Side-chain changes in a minibinder against a DUF1579 protein

The target is a DUF1579 domain-containing protein from Sphingomonadales: MDLTGFWTGTYWYFDHSQPVVPFLANLDDQGGSLSGSISEPDLHFGTGMRLEAILVGLREGRRVNFAKAYDGAGPFAHRVDYNGSLSDDGKVIKGSWYLSGYWGAFEMSRELLELEEPAEESVEATLAMEFELK

The starting design is an 84-residue minibinder: MLIITLKEKSKPWTYLQQATVEDEDGEELELEMAQLKDPNVPTLEEATVVAFEDIIEFLEELARNGGRRRSYRSRRTGLFIRRR

The two are predicted to dock like this:
Amino acid sequence: MDLTGFWTGTYWYFDHSQPVVPFLANLDDQGGSLSGSISEPDLHFGTGMRLEAILVGLREGRRVNFAKAYDGAGPFAHRVDYNGSLSDDGKVIKGSWYLSGYWGAFEMSRELLELEEPAEESVEATLAMEFELK
Amino acid sequence: MLIITLKEKSKPWTYLQQATVEDEDGEELELEMAQLKDPNVPTLEEATVVAFEDIIEFLEELARNGGRRRSYRSRRTGLFIRRR
Repeated sequence: MDLTGFWTGTYWYFDHSQPVVPFLANLDDQGGSLSGSISEPDLHFGTGMRLEAILVGLREGRRVNFAKAYDGAGPFAHRVDYNGSLSDDGKVIKGSWYLSGYWGAFEMSRELLELEEPAEESVEATLAMEFELK
Repeated sequence: MLIITLKEKSKPWTYLQQATVEDEDGEELELEMAQLKDPNVPTLEEATVVAFEDIIEFLEELARNGGRRRSYRSRRTGLFIRRR
């Protein structure tokens, strides 16, 4: 099942030593070759700064494995390995993550971007402008 | 003239958006967008204004790349944009 699209999730340490971290992933799935980007808030220093990372991995059937590499370090200097399983309906991935000396769990899900009744609030706006694309 | 119609929802920790971009010929481009909530953009209405700026930048990138870009991330806001 193609994993292309936006995924939202959380990860946490097995011993609860750190806050639960929410994240947003933008995945591209080309025949099981996964690539993409991940954004998460910096909860370690509490700065509110956005941490950005790239994602590279594989999907084989229901098995999903990827590495997350944060921007600003070499491709493998701060790599976190994720290993998970895709649900039967293709909407949820759950599993474990590993970094040298540390580990925990994660869960992420996708839904269609439905703009029906809001969960907290919603807005619709229209902008018309003179613009040349070419 | 372009007409950009944008719909946004606020979730516990994300803003989710969808936009339709219509040119003067009636051709439509549909975009899906997402970003983490940013304490420096505290309301959905403010996120909407910033999203218009990011959409315009994406369209300019599209034009420079001959329409081949399917995905984009704003360095300014972290907004992800995908073509449907």

All structures and binding outcomes here are computed predictions, and none has been measured.

The binder has five strands and a helix. Its first strand pairs backbone to backbone with the target's C-terminal stretch, from E120 to M129, and its helix lies against the same region. Binder A34, L36 and F80 rest on a target sheet bearing F6, L24 and S39, while binder R73 and R82 form salt bridges nearby. Each variant is made from the best design so far, called the template, and compared with it.

1. The predicted binding outcome for L59M is a wash. Leucine at this helix position only grazes target F131 and L133, and methionine does the same. Exchanging one nonpolar side chain for another at so light a contact appears to matter little, and the template stays.

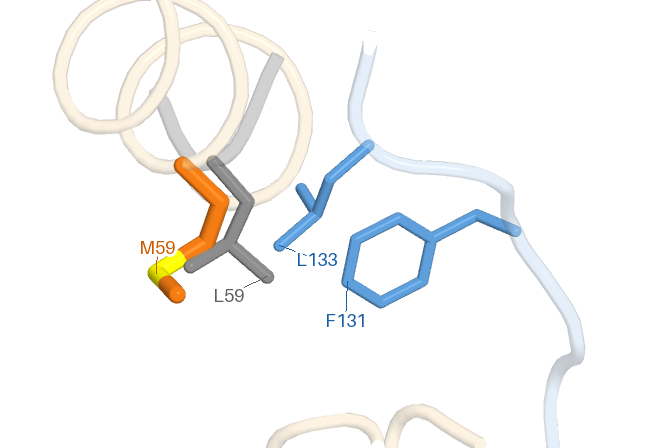
L59M beside target F131 and L133, with the old side chain gray, the new one orange and target residues blue. Throughout, dashed lines are the polar contacts of just the one model drawn; the text counts only contacts that most of the models share.

2. In the G78K and F80L variant, predicted recognition is far poorer, and no reliable pose emerges. In the template's fifth strand, F80 lies across target F6, L24, N26, S37 and S39, while G78 skims target R50 and E52. Leucine may cover that surface poorly, or lysine may crowd the space beside it. Neither change is kept.

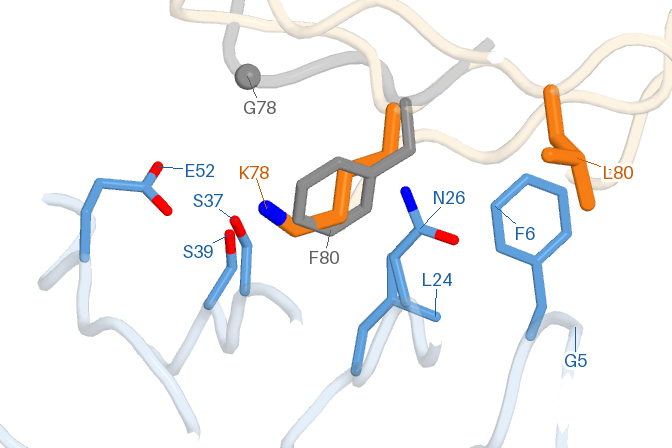
F80L and G78K laid onto the template's pose, near target F6, L24, N26 and E52.

3. With L44V, modelled binding comes out about equal to the template's. The helix leucine rests against target E121, S122 and V123. The shorter valine loses S122 but keeps the other two, which seems sufficient. The template retains leucine.

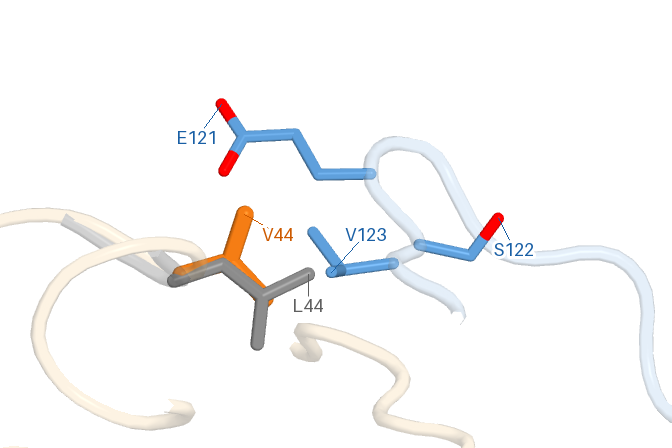
L44V with target E121, S122 and V123.

4. Once A34Y is in the sequence, expected affinity is much lower, and the binder has no dependable placement. Alanine's methyl group, on the third strand, sits directly against target F6 and L24. A tyrosine ring probably cannot fit there without pushing the surfaces apart, so alanine stays.

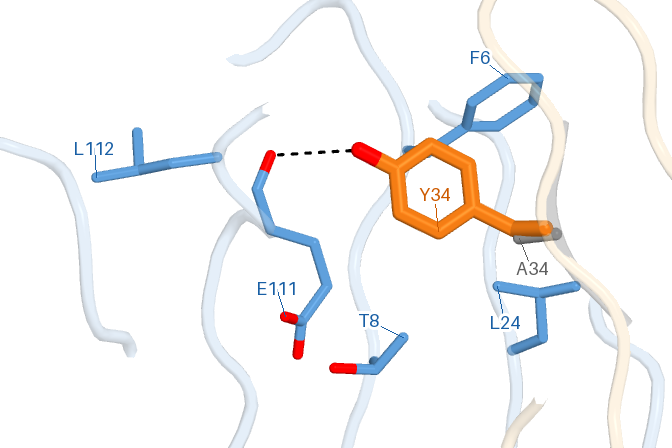
A34Y with target F6, T8, L24 and L112.

5. The computed outcome for E32I is a large loss, with no trustworthy pose. Glutamate on the third strand lies against target L113, a neighbor that might seem to invite isoleucine. The contacts do not explain the result, and the change is dropped.

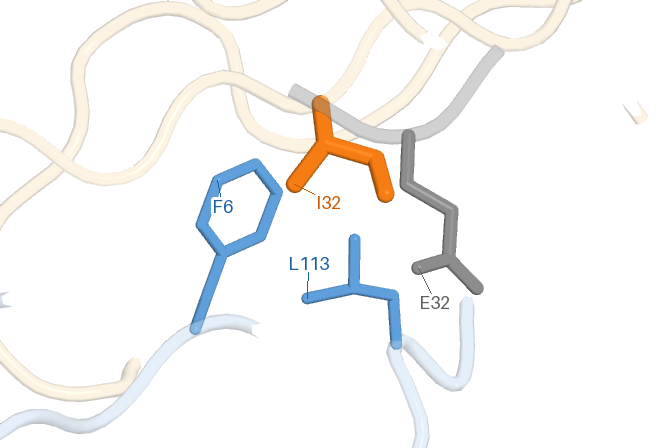
E32I laid onto the template's pose, beside target F6 and L113.

6. In the I3T and L16R variant, predicted recognition improves. Threonine, like the isoleucine before it, only brushes target T126 to A128. On the second strand, leucine's contact with target L113 gives way to arginine's with target F6. Arginine's long chain and flat charged end suit an aromatic ring, although its share of the gain is not isolated. Both changes enter the template.

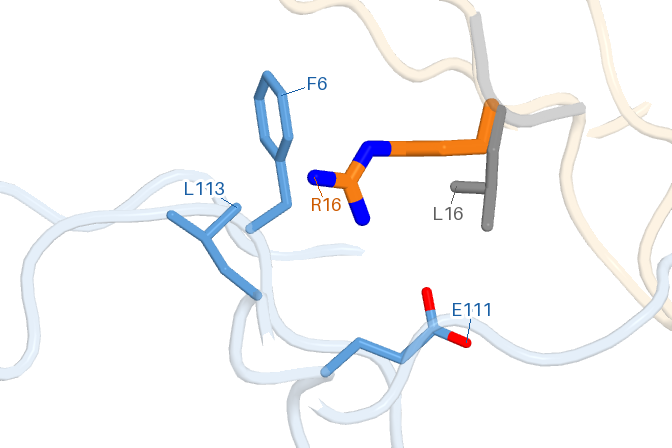
L16R with target F6, E111 and L113.

7. With P42S and A51S, modelled binding comes out weaker. Neither the loop position 42 nor the helix position 51 touches the target steadily, before or after. Elsewhere, binder S10 loses its backbone bonds to target E120 and E121, while binder K11 gains a salt bridge to target E114. The effect may be indirect, since proline stiffens loops and alanine favors helices. Both changes are discarded.

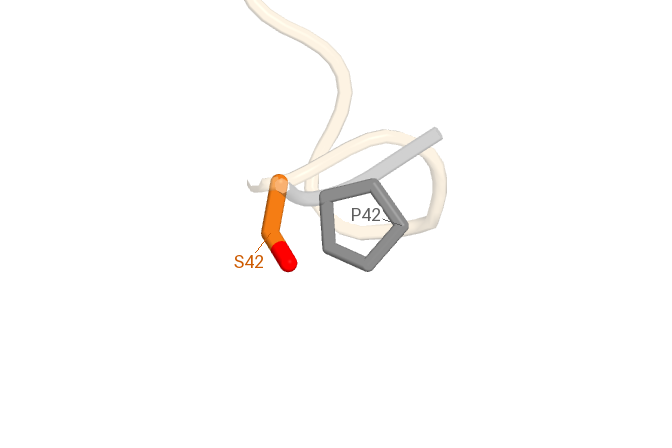
P42S, with no target residue close enough to draw.

8. Once E8I and F52I are in the sequence, expected affinity is higher. Position 8 keeps its backbone bond to target V123, and isoleucine adds side-chain packing against that valine, a natural pairing of branched residues on adjacent strands. In the helix, F52 spans target A125 to L127, whereas I52 reaches only L127. The two effects cannot be separated, and both changes are carried forward.

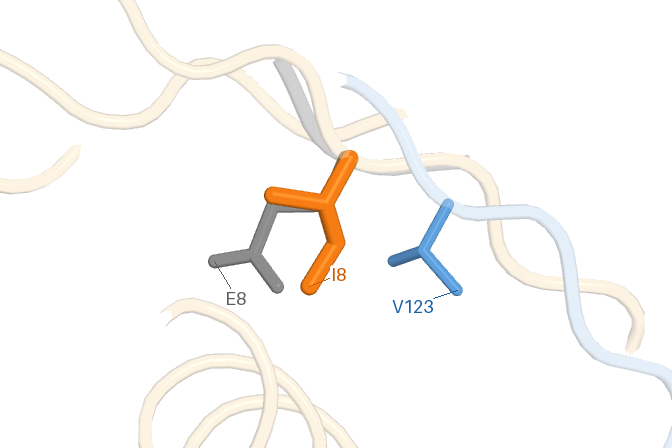
E8I beside target V123.

9. The predicted outcome for A63S with F80G is a large loss. Serine in the helix loosens alanine's contact with target L133. Glycine gives up all the ring's packing on target F6, L24, N26 and S37, and binder A34 also parts from target L24. The missing ring is the likelier cause, and the template stands.

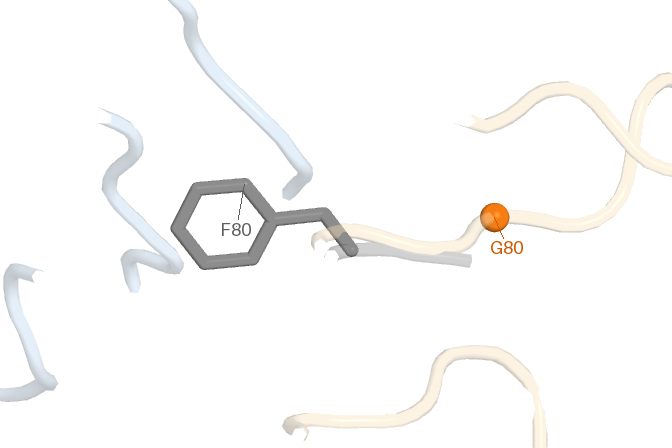
F80G, with the old binder laid onto the new pose and no target residue close enough to draw.

10. In the L36S and F80Y variant, computed recognition is far poorer. Tyrosine keeps most of the ring's contacts and hydrogen-bonds to target S37 and the backbone of target S39. Serine, however, gives up leucine's packing on target S39, E40 and P41, making only a backbone bond to target R50. Binder I4 and L6 also lose their strand pairing. New hydrogen bonds apparently do not make up for these losses, and neither change is adopted.

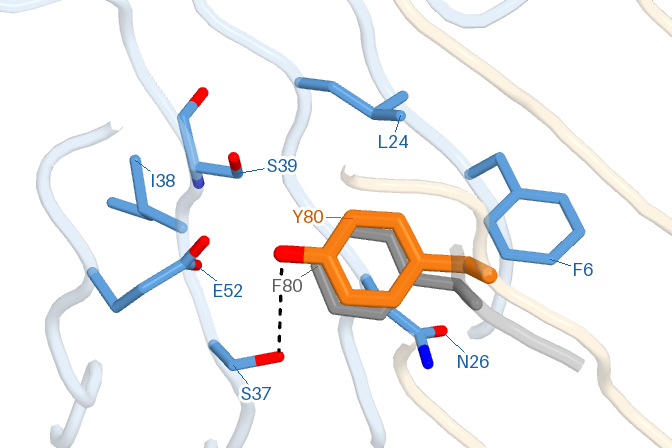
F80Y with target F6, L24, N26, S37 and S39.

11. With E22R, modelled binding comes out about level with the template's. This second-strand glutamate has no steady target contact, and arginine merely brushes target L133, so the charge reversal seems peripheral. Binder S10 loses the same bonds as in variant 7, suggesting that they alone do not explain that earlier loss. The template is unchanged.

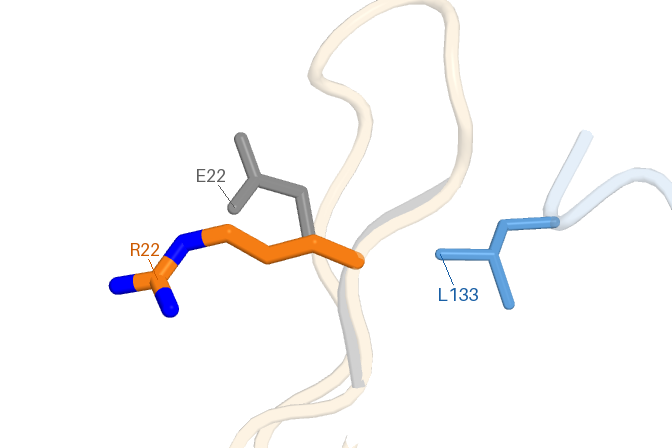
E22R near target L133, with the old binder laid onto the new pose.

12. Once G78N and F80W are in the sequence, expected affinity is much lower. The binder shifts: asparagine takes over target F6 and L24, while tryptophan keeps F6 but leaves L24, N26 and S37 for L112. Binder I4 and L6 again come unpaired. The two larger side chains probably cannot both be accommodated in the original pose, and the variant is set aside.

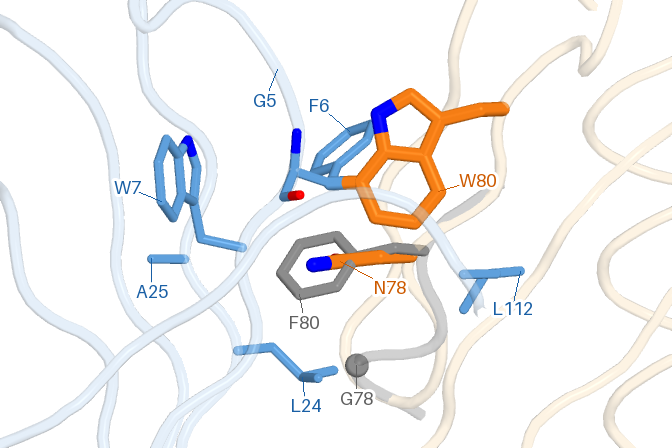
F80W and G78N near target F6, L24 and L112, with the old binder laid onto the new pose.

13. The predicted outcome for K37R with L44V is a wash. Arginine loses the salt bridge that the loop lysine makes to target E120, and valine packs on target E120 and E121. The first strand slips by two residues, so binder L2 pairs with target L127 instead of M129. This part of the interface seems to tolerate more than one alignment. The template stays.

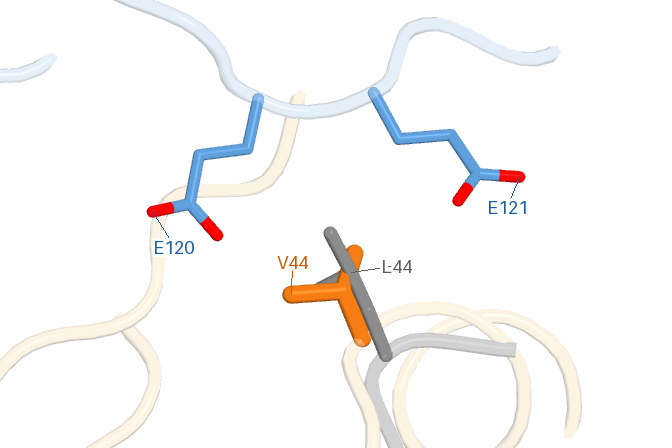
L44V beside target E120 and E121, with the old binder laid onto the new pose.

14. In the T14V variant, computed recognition improves. Threonine on the second strand only grazes target T8. Valine has nearly the same shape, with a methyl replacing the hydroxyl, and packs on target L24, plausibly extending the nonpolar contact. Binder R16 also gains packing on target L113 and L115 and a hydrogen bond to the L113 backbone. This variant becomes the template.

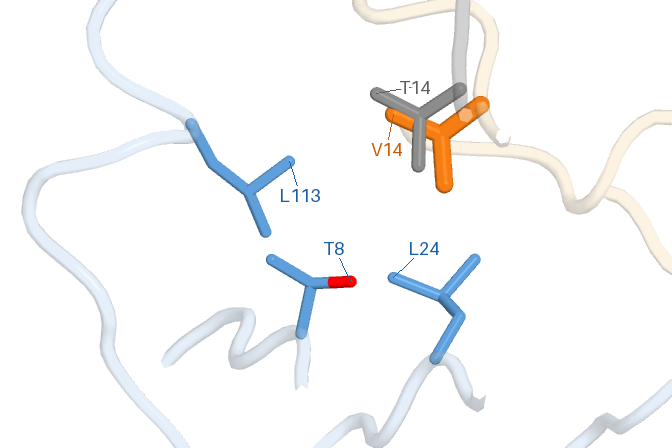
T14V with target T8, L24 and L113.

15. With L36F and E60H, modelled binding comes out far weaker. Phenylalanine keeps leucine's contacts with target L24, E40 and P41, but exchanges S39 for P22 and F23. Histidine in the helix reaches target M129, where glutamate has no steady partner, and binder R16 loses target L115. These contacts do not clearly account for so large a drop. Neither change is kept.

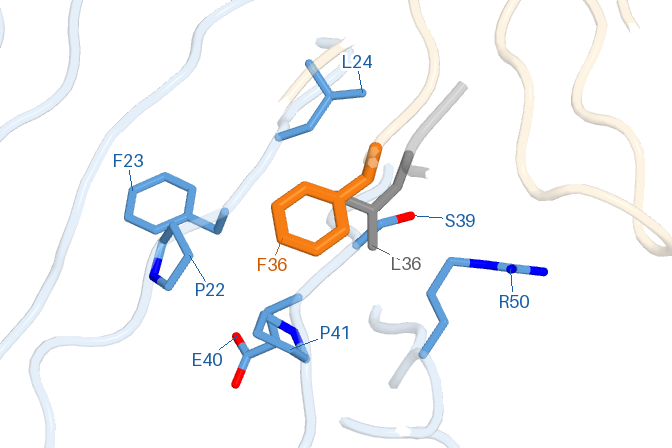
L36F with target P22, F23, L24, S39, E40 and P41.

16. Once L44V and G78V are in the sequence, expected affinity is much lower, and no convincing pose is found. L44 packs on target E121, but valine there is tolerated in variants 3 and 13, which points to G78V. Glycine lies just clear of target S39, R50 and E52, and may leave room that any side chain would obstruct. Both changes are dropped.

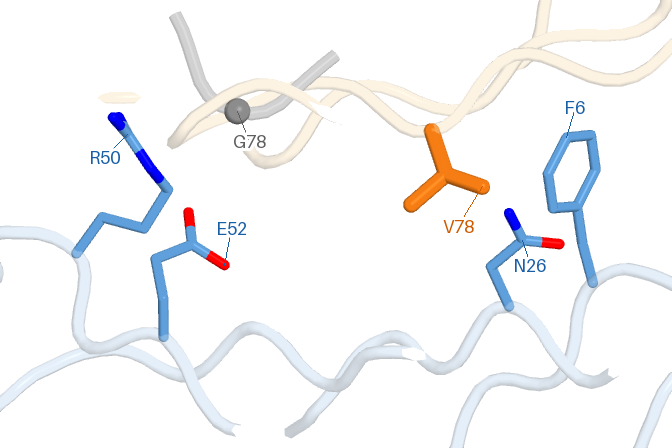
G78V laid onto the template's pose, near target F6, N26, R50 and E52.

The best design is variant 14, which carries I3T, E8I, T14V, L16R and F52I and is predicted to bind far better than the start: MLTITLKIKSKPWVYRQQATVEDEDGEELELEMAQLKDPNVPTLEEATVVAIEDIIEFLEELARNGGRRRSYRSRRTGLFIRRR

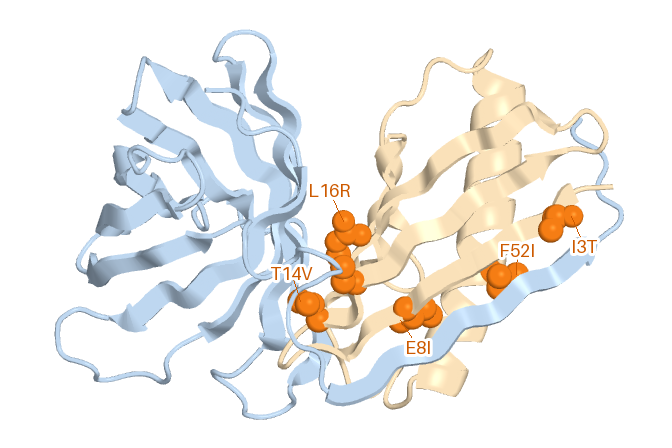
The final complex, with the target pale blue, the binder pale orange and side chains that differ from the start as orange spheres.

The predictions favor close, largely nonpolar coverage of target F6 and L24: a small alanine at binder position 34, valine at 14, leucine at 36 and phenylalanine at 80, with glycine nearby at 78. Around this patch, binder R16 reaches target F6, L113 and L115. Binder R73 forms salt bridges with target E52 and D71, R82 with target D28, and D38 with target R50, although these three positions are untested.

The modelled contact with the target's C-terminal stretch is more forgiving, accepting leucine or valine at binder position 44 and leucine or methionine at 59. The predictions argue against a bulky ring at 34, isoleucine at 32 and probably any side chain at 78. Every replacement at 36 or 80 also accompanies a large predicted loss, but always alongside a second change, so keeping those two residues is an inference from the pattern.